Point mutants of a minibinder against a HicB-like antitoxin domain protein

The target was the HicB-like antitoxin of toxin-antitoxin system domain-containing protein from Chlamydomonadales.

Target sequence: MQTGKKVADDMSQGSSSNYSSVEELRGRSYPVCLRKHIVDGIVSAIFPQFSFGIGSGESEEEALDDAAYILAIGLEDMVKGREEIPPPLDLDAAKVLMLDLGLSDKGVEESWAQVQVKPECLAKGT

Starting binder sequence: HLTPEEREVGMRGLRRGIRILEQRIIDYLAQHPERSEGYKAALVREVQEHIDHLKRELAKLEAM

Structure prediction before any mutation:
């Protein structure tokens, strides 16, 4: 179970839930930090809430599309593992978690966006 | 102090992130042989920095 056993999570203020499919999460949006690397033009989109949650691209649009893909992949992995899925954080909390990653900010322009859970991304690689 | 349950959940999440992201690098490099080595290196560097962070956090939990 994700954040401990279900009993412990029931004592929290409803911070997470188990789901049977990524389809049940459709329409949820998670905050993502966009990191544009000035010298080489690579853009990363990082979800501070998910260890797997980094998308990449040559533009913000491409990075956000890739982020939606990795979000769906990672959530499916968690659902199949019977793990609880955390609710989206507000922006202030997401920024705190992002700082804890300790990533270099040299030559990086940062901004924030929201990425929706798109179950159709799971068919993308076919 | 983390409970045993919190530690187990944290380690599982870190291992998931490492597994998924390491595979993403492999797949990216295989899918884009046409891109310059400099471009591929820059993209891989960002993801690898994240993986390295996850590995450091995992090592802390394993040492508890």

All structures and outcomes were computed rather than measured, with each mutation judged by comparing predicted interfaces.

(1) The first mutant carried L21F, in helix 1 of the starting binder, where the leucine had rested against target F52 and I54. It underperformed its parent in silico. No reliable binding pose was obtained, so the contacts of the phenylalanine could not be assigned. One possible explanation was that the rigid ring, although hydrophobic like leucine, needed more room than this patch offered. The starting design remained the parent.

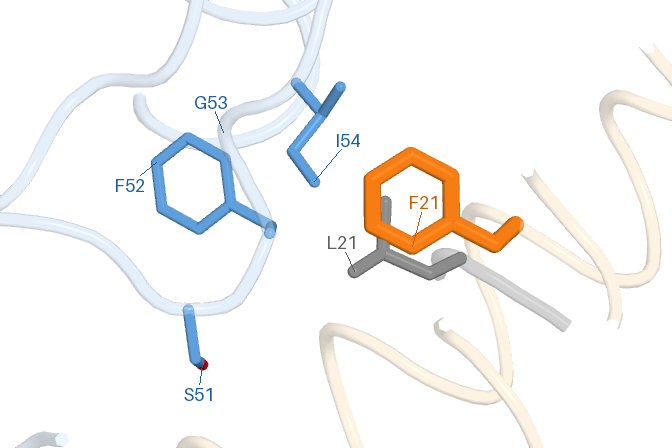
L21F, with the old side chain in gray, the new one in orange and target residues S51, F52, G53 and I54 in blue. In every panel, a dashed line is a polar contact in that particular model; the text goes by what most predictions agree on, which may be fewer bonds.

(2) R24M replaced a helix 1 arginine that formed a salt bridge with target D66 and lay against target Y69 and I70. Predicted affinity was essentially unchanged, and the mutation was not kept. The methionine retained only the contact with I70. Elsewhere, binder R35 gained a salt bridge with target E62 and binder L43 reached target G57, while packing against target D40 and L101 was lost. The salt bridge to D66 may have been worth little, or these shifts may have offset its removal.

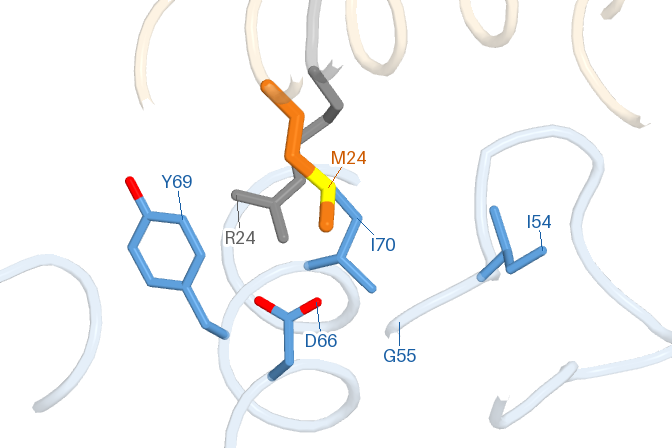
R24M, shown with target residues I54, G55, D66, Y69 and I70.

(3) In R16M, methionine replaced a helix 1 arginine that paired with both D77 and E83 of the target and lay against its F52 and M78. The change was expected to reduce affinity. Methionine preserved the packing with F52 and M78 but could form neither salt bridge. A new backbone hydrogen bond from binder G13 to target S51 and a salt bridge from binder R35 to target E62 apparently did not compensate, suggesting that position 16 needed charge as well as a long aliphatic stem. The parent was retained.

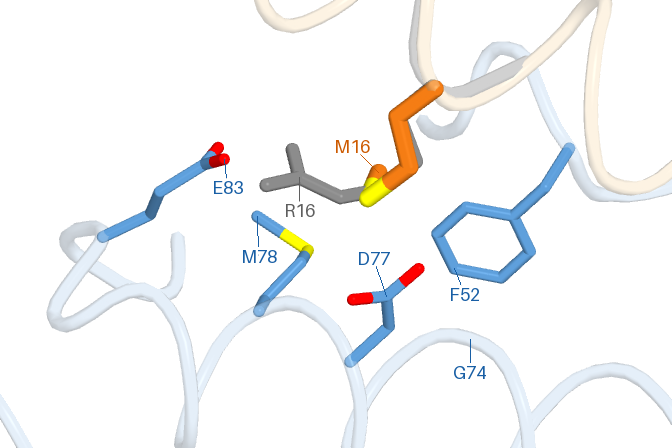
R16M, shown with target residues F52, G74, D77, M78 and E83.

(4) L54N put a small amide in place of a helix 2 leucine that touched S51, in a target loop. This mutant outperformed the parent in silico and took its place. The asparagine formed a hydrogen bond with the backbone of S51, which a leucine side chain cannot do. Other contacts moved as well: binder R35 gained a salt bridge with target E62, binder A42 shifted from target D40 to I42, and binder E46 and H50 lost their respective interactions with target R35 and L101. The hydrogen bond may have helped in this background, but its effect could not be separated from those rearrangements.

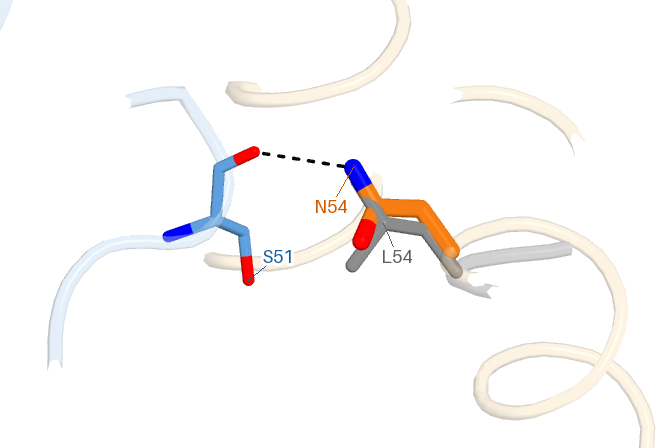
L54N, shown with target residue S51.

(5) R12A truncated a helix 1 arginine that lay alongside target E83 and formed a salt bridge with it. Predicted affinity fell relative to the L54N parent, and the mutation was discarded. The alanine only grazed E83, and a hydrogen bond from binder H53 to the backbone of target L101 also disappeared. The likely cause was the loss of a long, positively charged partner for this acidic loop residue.

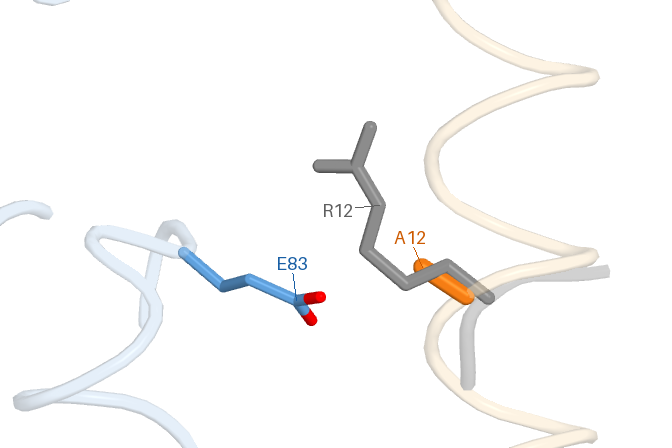
R12A, shown with target residue E83.

(6) R35T altered the loop between the binder's helices, where the arginine formed salt bridges with target E58 and E62. Mutant and parent performed about equally in silico, so the arginine stayed. Threonine made no persistent contact with the target. The two salt bridges therefore seemed to contribute little, perhaps because ion pairs made from a loop must compete with water and restrain a flexible side chain.

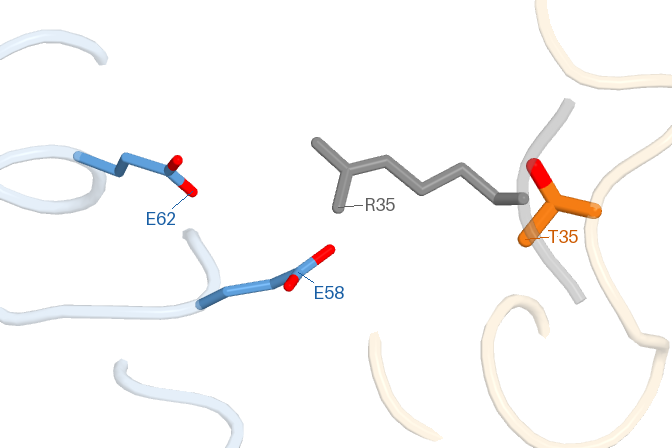
Binder mutation R35T, shown with target residues E58 and E62.

(7) R16Q introduced a neutral, polar side chain where the parent's arginine touched target F52 and M78 and formed salt bridges with target D77 and E83. The mutant underperformed in silico and was set aside. Glutamine lay against F52 and D77 and made hydrogen bonds to D77 and the backbone of target G74, but it no longer reached M78 or E83. Neutral hydrogen bonds appeared to be an inadequate substitute for a positive charge shared between two carboxylates.

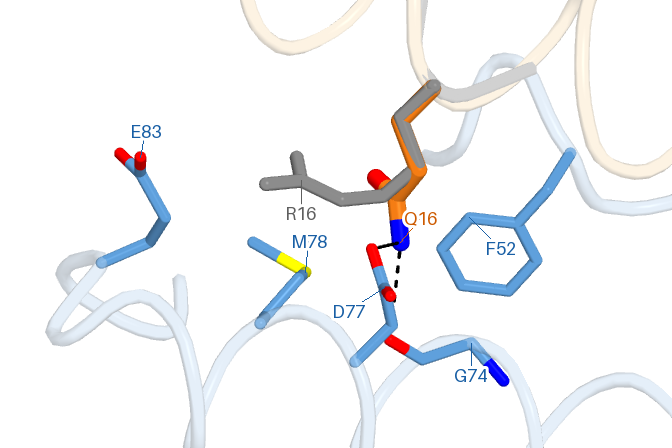
R16Q, shown with target residues F52, G74, D77, M78 and E83.

(8) L43T placed a smaller, more polar residue in helix 2, where the leucine had contacted S56 on a target strand. No appreciable change in affinity was predicted. The threonine made only glancing contact with target I42 and S56. Nearby, binder Y39 gained hydrogen bonds to the backbone of target G57 and E58, whereas binder H53 lost its bond to target L101. Either the leucine's packing mattered little or the tyrosine made up for it. The mutation was not carried forward.

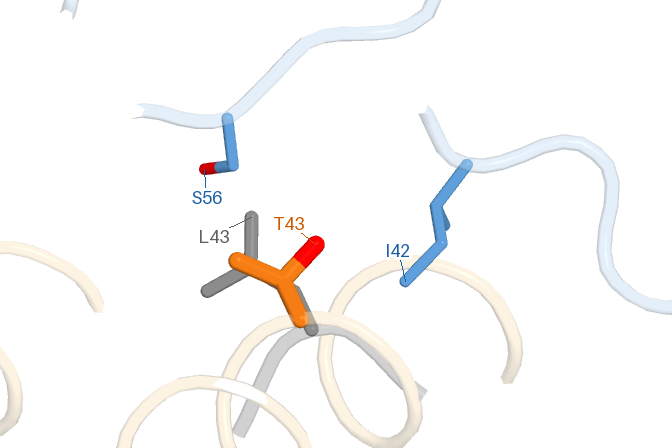
L43T, shown with target residues I42 and S56.

(9) L21W substituted tryptophan for the helix 1 leucine that sat against target F52 and I54. It was expected to reduce affinity sharply, and the parent was kept. The tryptophan still touched both residues and even added a hydrogen bond to the F52 backbone. However, contacts shifted along both helices, with binder I20 leaving target D77 and binder H53 losing its bond to target L101. Together with L21F, this suggested that a bulky ring here disturbed the seating of the whole binder, at a cost that local contacts could not repay.

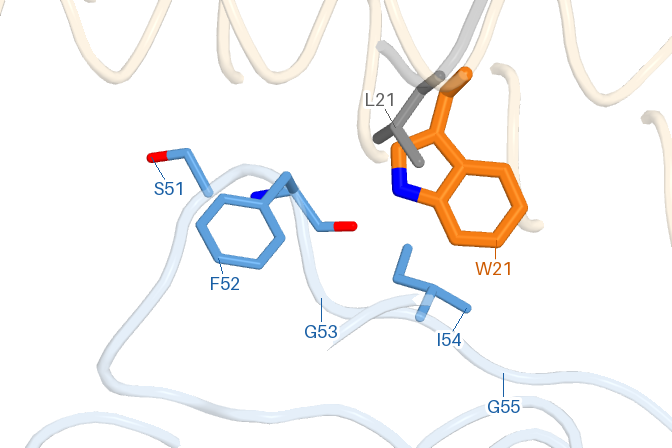
L21W, shown with target residues S51, F52, G53, I54 and G55.

(10) Y39W enlarged an aromatic residue early in helix 2, where the tyrosine lay against target I42 and E58. The mutation was expected to enhance affinity, and it joined L54N in the new parent. Tryptophan kept both contacts and extended onto target G57. Binder R24, Y28 and A42 also gained packing with target Y69, S56 and D40, respectively, although binder I20 lost contact with target D77. Because glycine has no side chain to shield its backbone, the broad indole probably found more strand surface to cover.

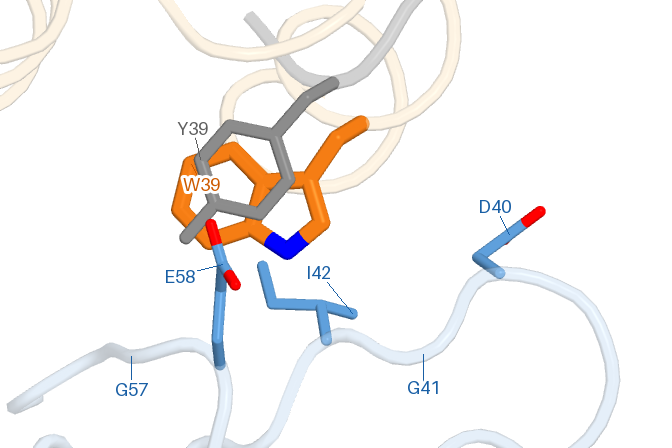
Y39W, shown with target residues D40, G41, I42, G57 and E58.

(11) R16I put a branched hydrophobic residue in place of the arginine that bridged target D77 and E83 and contacted target F52 and M78. In silico, the mutant underperformed the parent by a wide margin and was dropped. Isoleucine scarcely reached D77, and binder R12 also lost its packing against E83. Unlike methionine or glutamine, this short, β-branched side chain gave up the packing along with both salt bridges, which plausibly accounted for the larger penalty.

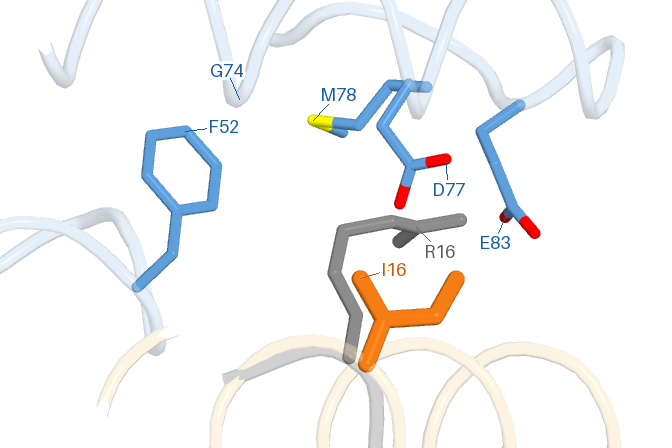
R16I, shown with target residues F52, G74, D77, M78 and E83.

(12) N54L restored the original leucine in the parent that now carried W39, removing the asparagine's hydrogen bond to the backbone of target S51. The reversion was roughly neutral in silico, and N54 was retained. Leucine again rested on S51, while binder H50 gained a hydrogen bond to the S51 backbone and binder H53 lost contact with target L101. H50 may have stood in for the asparagine, but it had made the same bond in the starting design, so the contacts did not fully explain the contrast with mutant 4. The advantage of asparagine seemed to depend on the background.

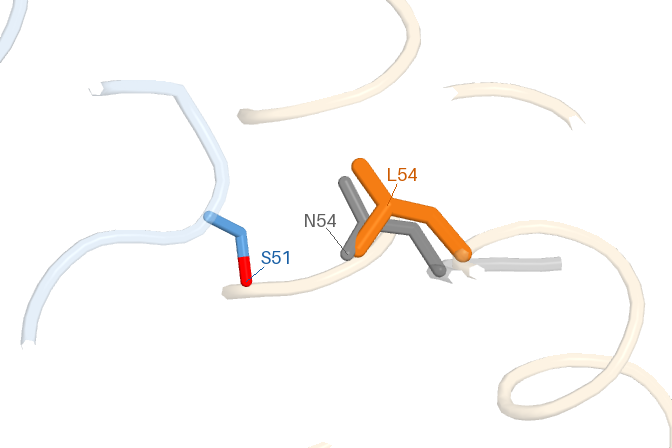
N54L, shown with target residue S51.

(13) E46Q removed the charge from a helix 2 glutamate that formed a salt bridge with target R35 and hydrogen bonds with target H37 and S44. Affinity was expected to stay about the same. Glutamine kept the hydrogen bond to H37 and lay against target H37 and I42, but lost the interactions with R35 and S44. A negative charge thus appeared unnecessary against these target strands. The parent was left as it was.

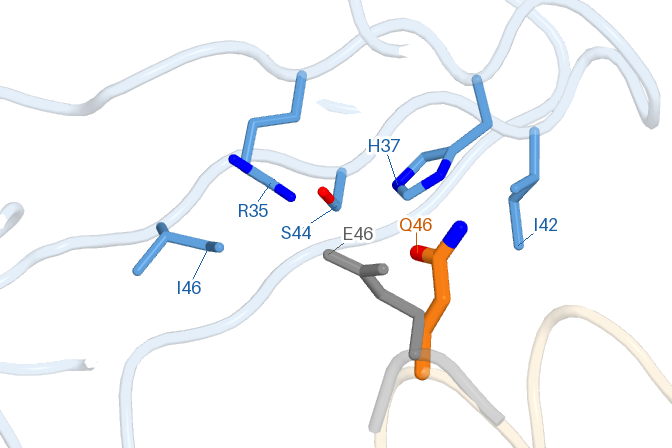
E46Q, shown with target residues R35, H37, I42, S44 and I46.

(14) R16L exchanged the arginine for leucine, at the site of the salt bridges to target D77 and E83 and the packing with target F52 and M78. A reduction in affinity was predicted, so the arginine was kept. Leucine touched F52 and D77 without pairing with either acid, and binder R12 and R24 lost packing with target E83 and Y69, respectively. As with methionine and glutamine, the remaining contact with F52 may have limited the damage without replacing the charge.

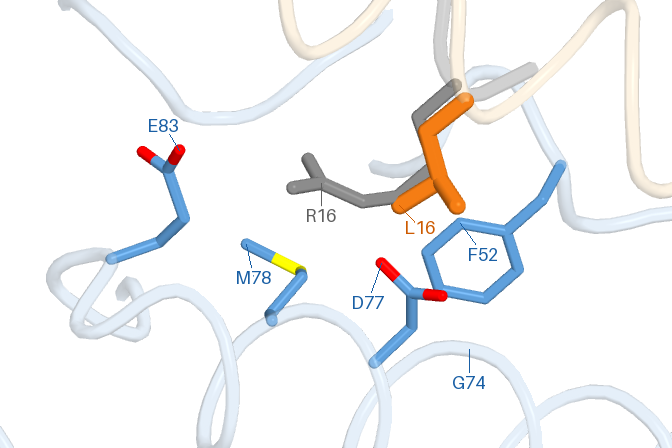
R16L, shown with target residues F52, G74, D77, M78 and E83.

(15) R24Y introduced tyrosine where the helix 1 arginine paired with target D66 and leaned on target Y69 and I70. The mutant outperformed its parent in silico and became the new parent. Tyrosine preserved the I70 contact, exchanged the salt bridge for a hydrogen bond to D66, and formed hydrogen bonds with both the side chain and backbone of target S56. Binder V47 also came against target I54. Since methionine had touched I70 without benefit in an earlier background, the gain probably came from a rigid ring holding a hydroxyl between the target's helix and strand.

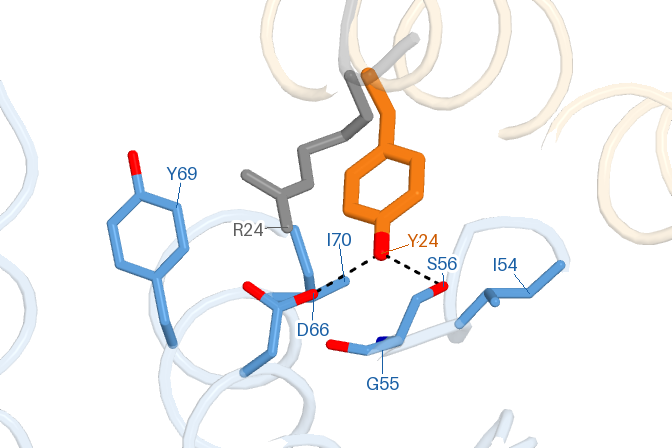
R24Y, shown with target residues I54, G55, S56, D66, Y69 and I70.

(16) L21S placed a small polar residue where the binder's leucine contacted target F52 and I54. The mutant was about level with the parent in silico and was not adopted. Serine only brushed target S51, F52 and I54, while binder H50 gained contact with S51. Set beside the phenylalanine and tryptophan mutants, this implied that position 21 was more sensitive to excess bulk than to a loss of hydrophobic packing.

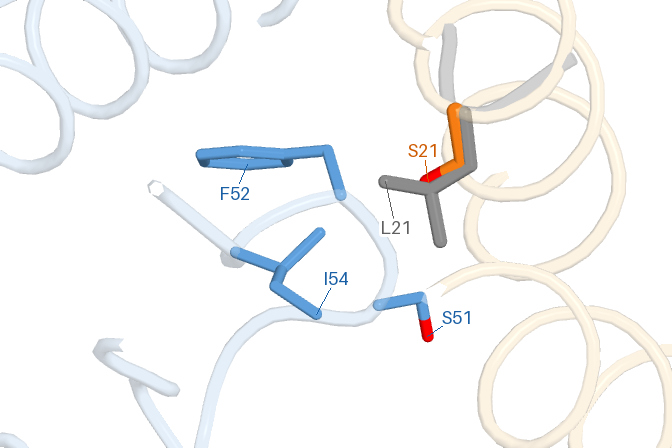
L21S, shown with target residues S51, F52 and I54.

(17) E46G removed the helix 2 side chain that lay against target R35, H37 and S44, forming a salt bridge with the first and hydrogen bonds with the other two. Predicted affinity showed little change, and the glutamate was retained. Glycine had no stable contact with the target. Binder H50 gained packing with target I46, whereas binder Y24 and V47 lost theirs with target I70 and I54. The contacts did not explain this tolerance, but the result agreed with E46Q in suggesting that the glutamate's polar network gave little net benefit.

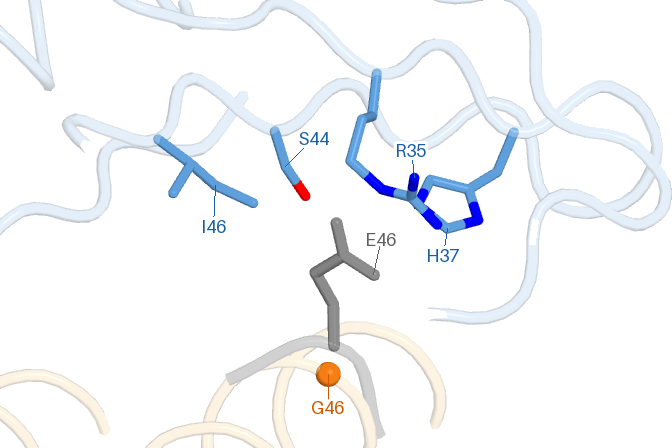
E46G, shown with target residues R35, H37, S44 and I46.

The best design was mutant 15, which combined R24Y, Y39W and L54N. It far outperformed the starting design in silico, and its interface was predicted with confidence.

Final binder sequence: HLTPEEREVGMRGLRRGIRILEQYIIDYLAQHPERSEGWKAALVREVQEHIDHNKRELAKLEAM

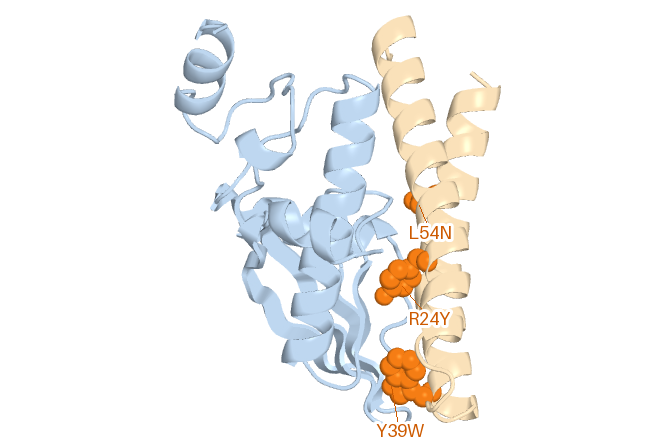
The whole final complex, with the target in pale blue, the binder in pale orange and the changed side chains Y24, W39 and N54 as orange spheres.

Overall, the predictions favored a binder that met target D77 and E83 with long, positively charged side chains from helix 1. Arginine at binder position 16 was the clearest preference, as it paired with both acids while packing nearby, and all four replacements underperformed. Arginine at position 12 supplied a second partner for E83. The predictions also favored two well-placed aromatic residues: tyrosine at binder position 24, linking target S56 and D66 beside I70, and tryptophan at position 39, covering target I42, G57 and E58. Asparagine at binder position 54, bonded to the backbone of target S51, was a less consistent preference.

Binder positions 35, 43 and 46 tolerated the substitutions tested despite losing contacts, so a modelled salt bridge alone did not mark a residue as important. Position 21 accepted either leucine or serine. The changes to avoid, according to the predictions, were removing the arginine at binder position 12 or 16, especially for isoleucine at 16, and placing a bulky aromatic residue at position 21 against target F52 and I54.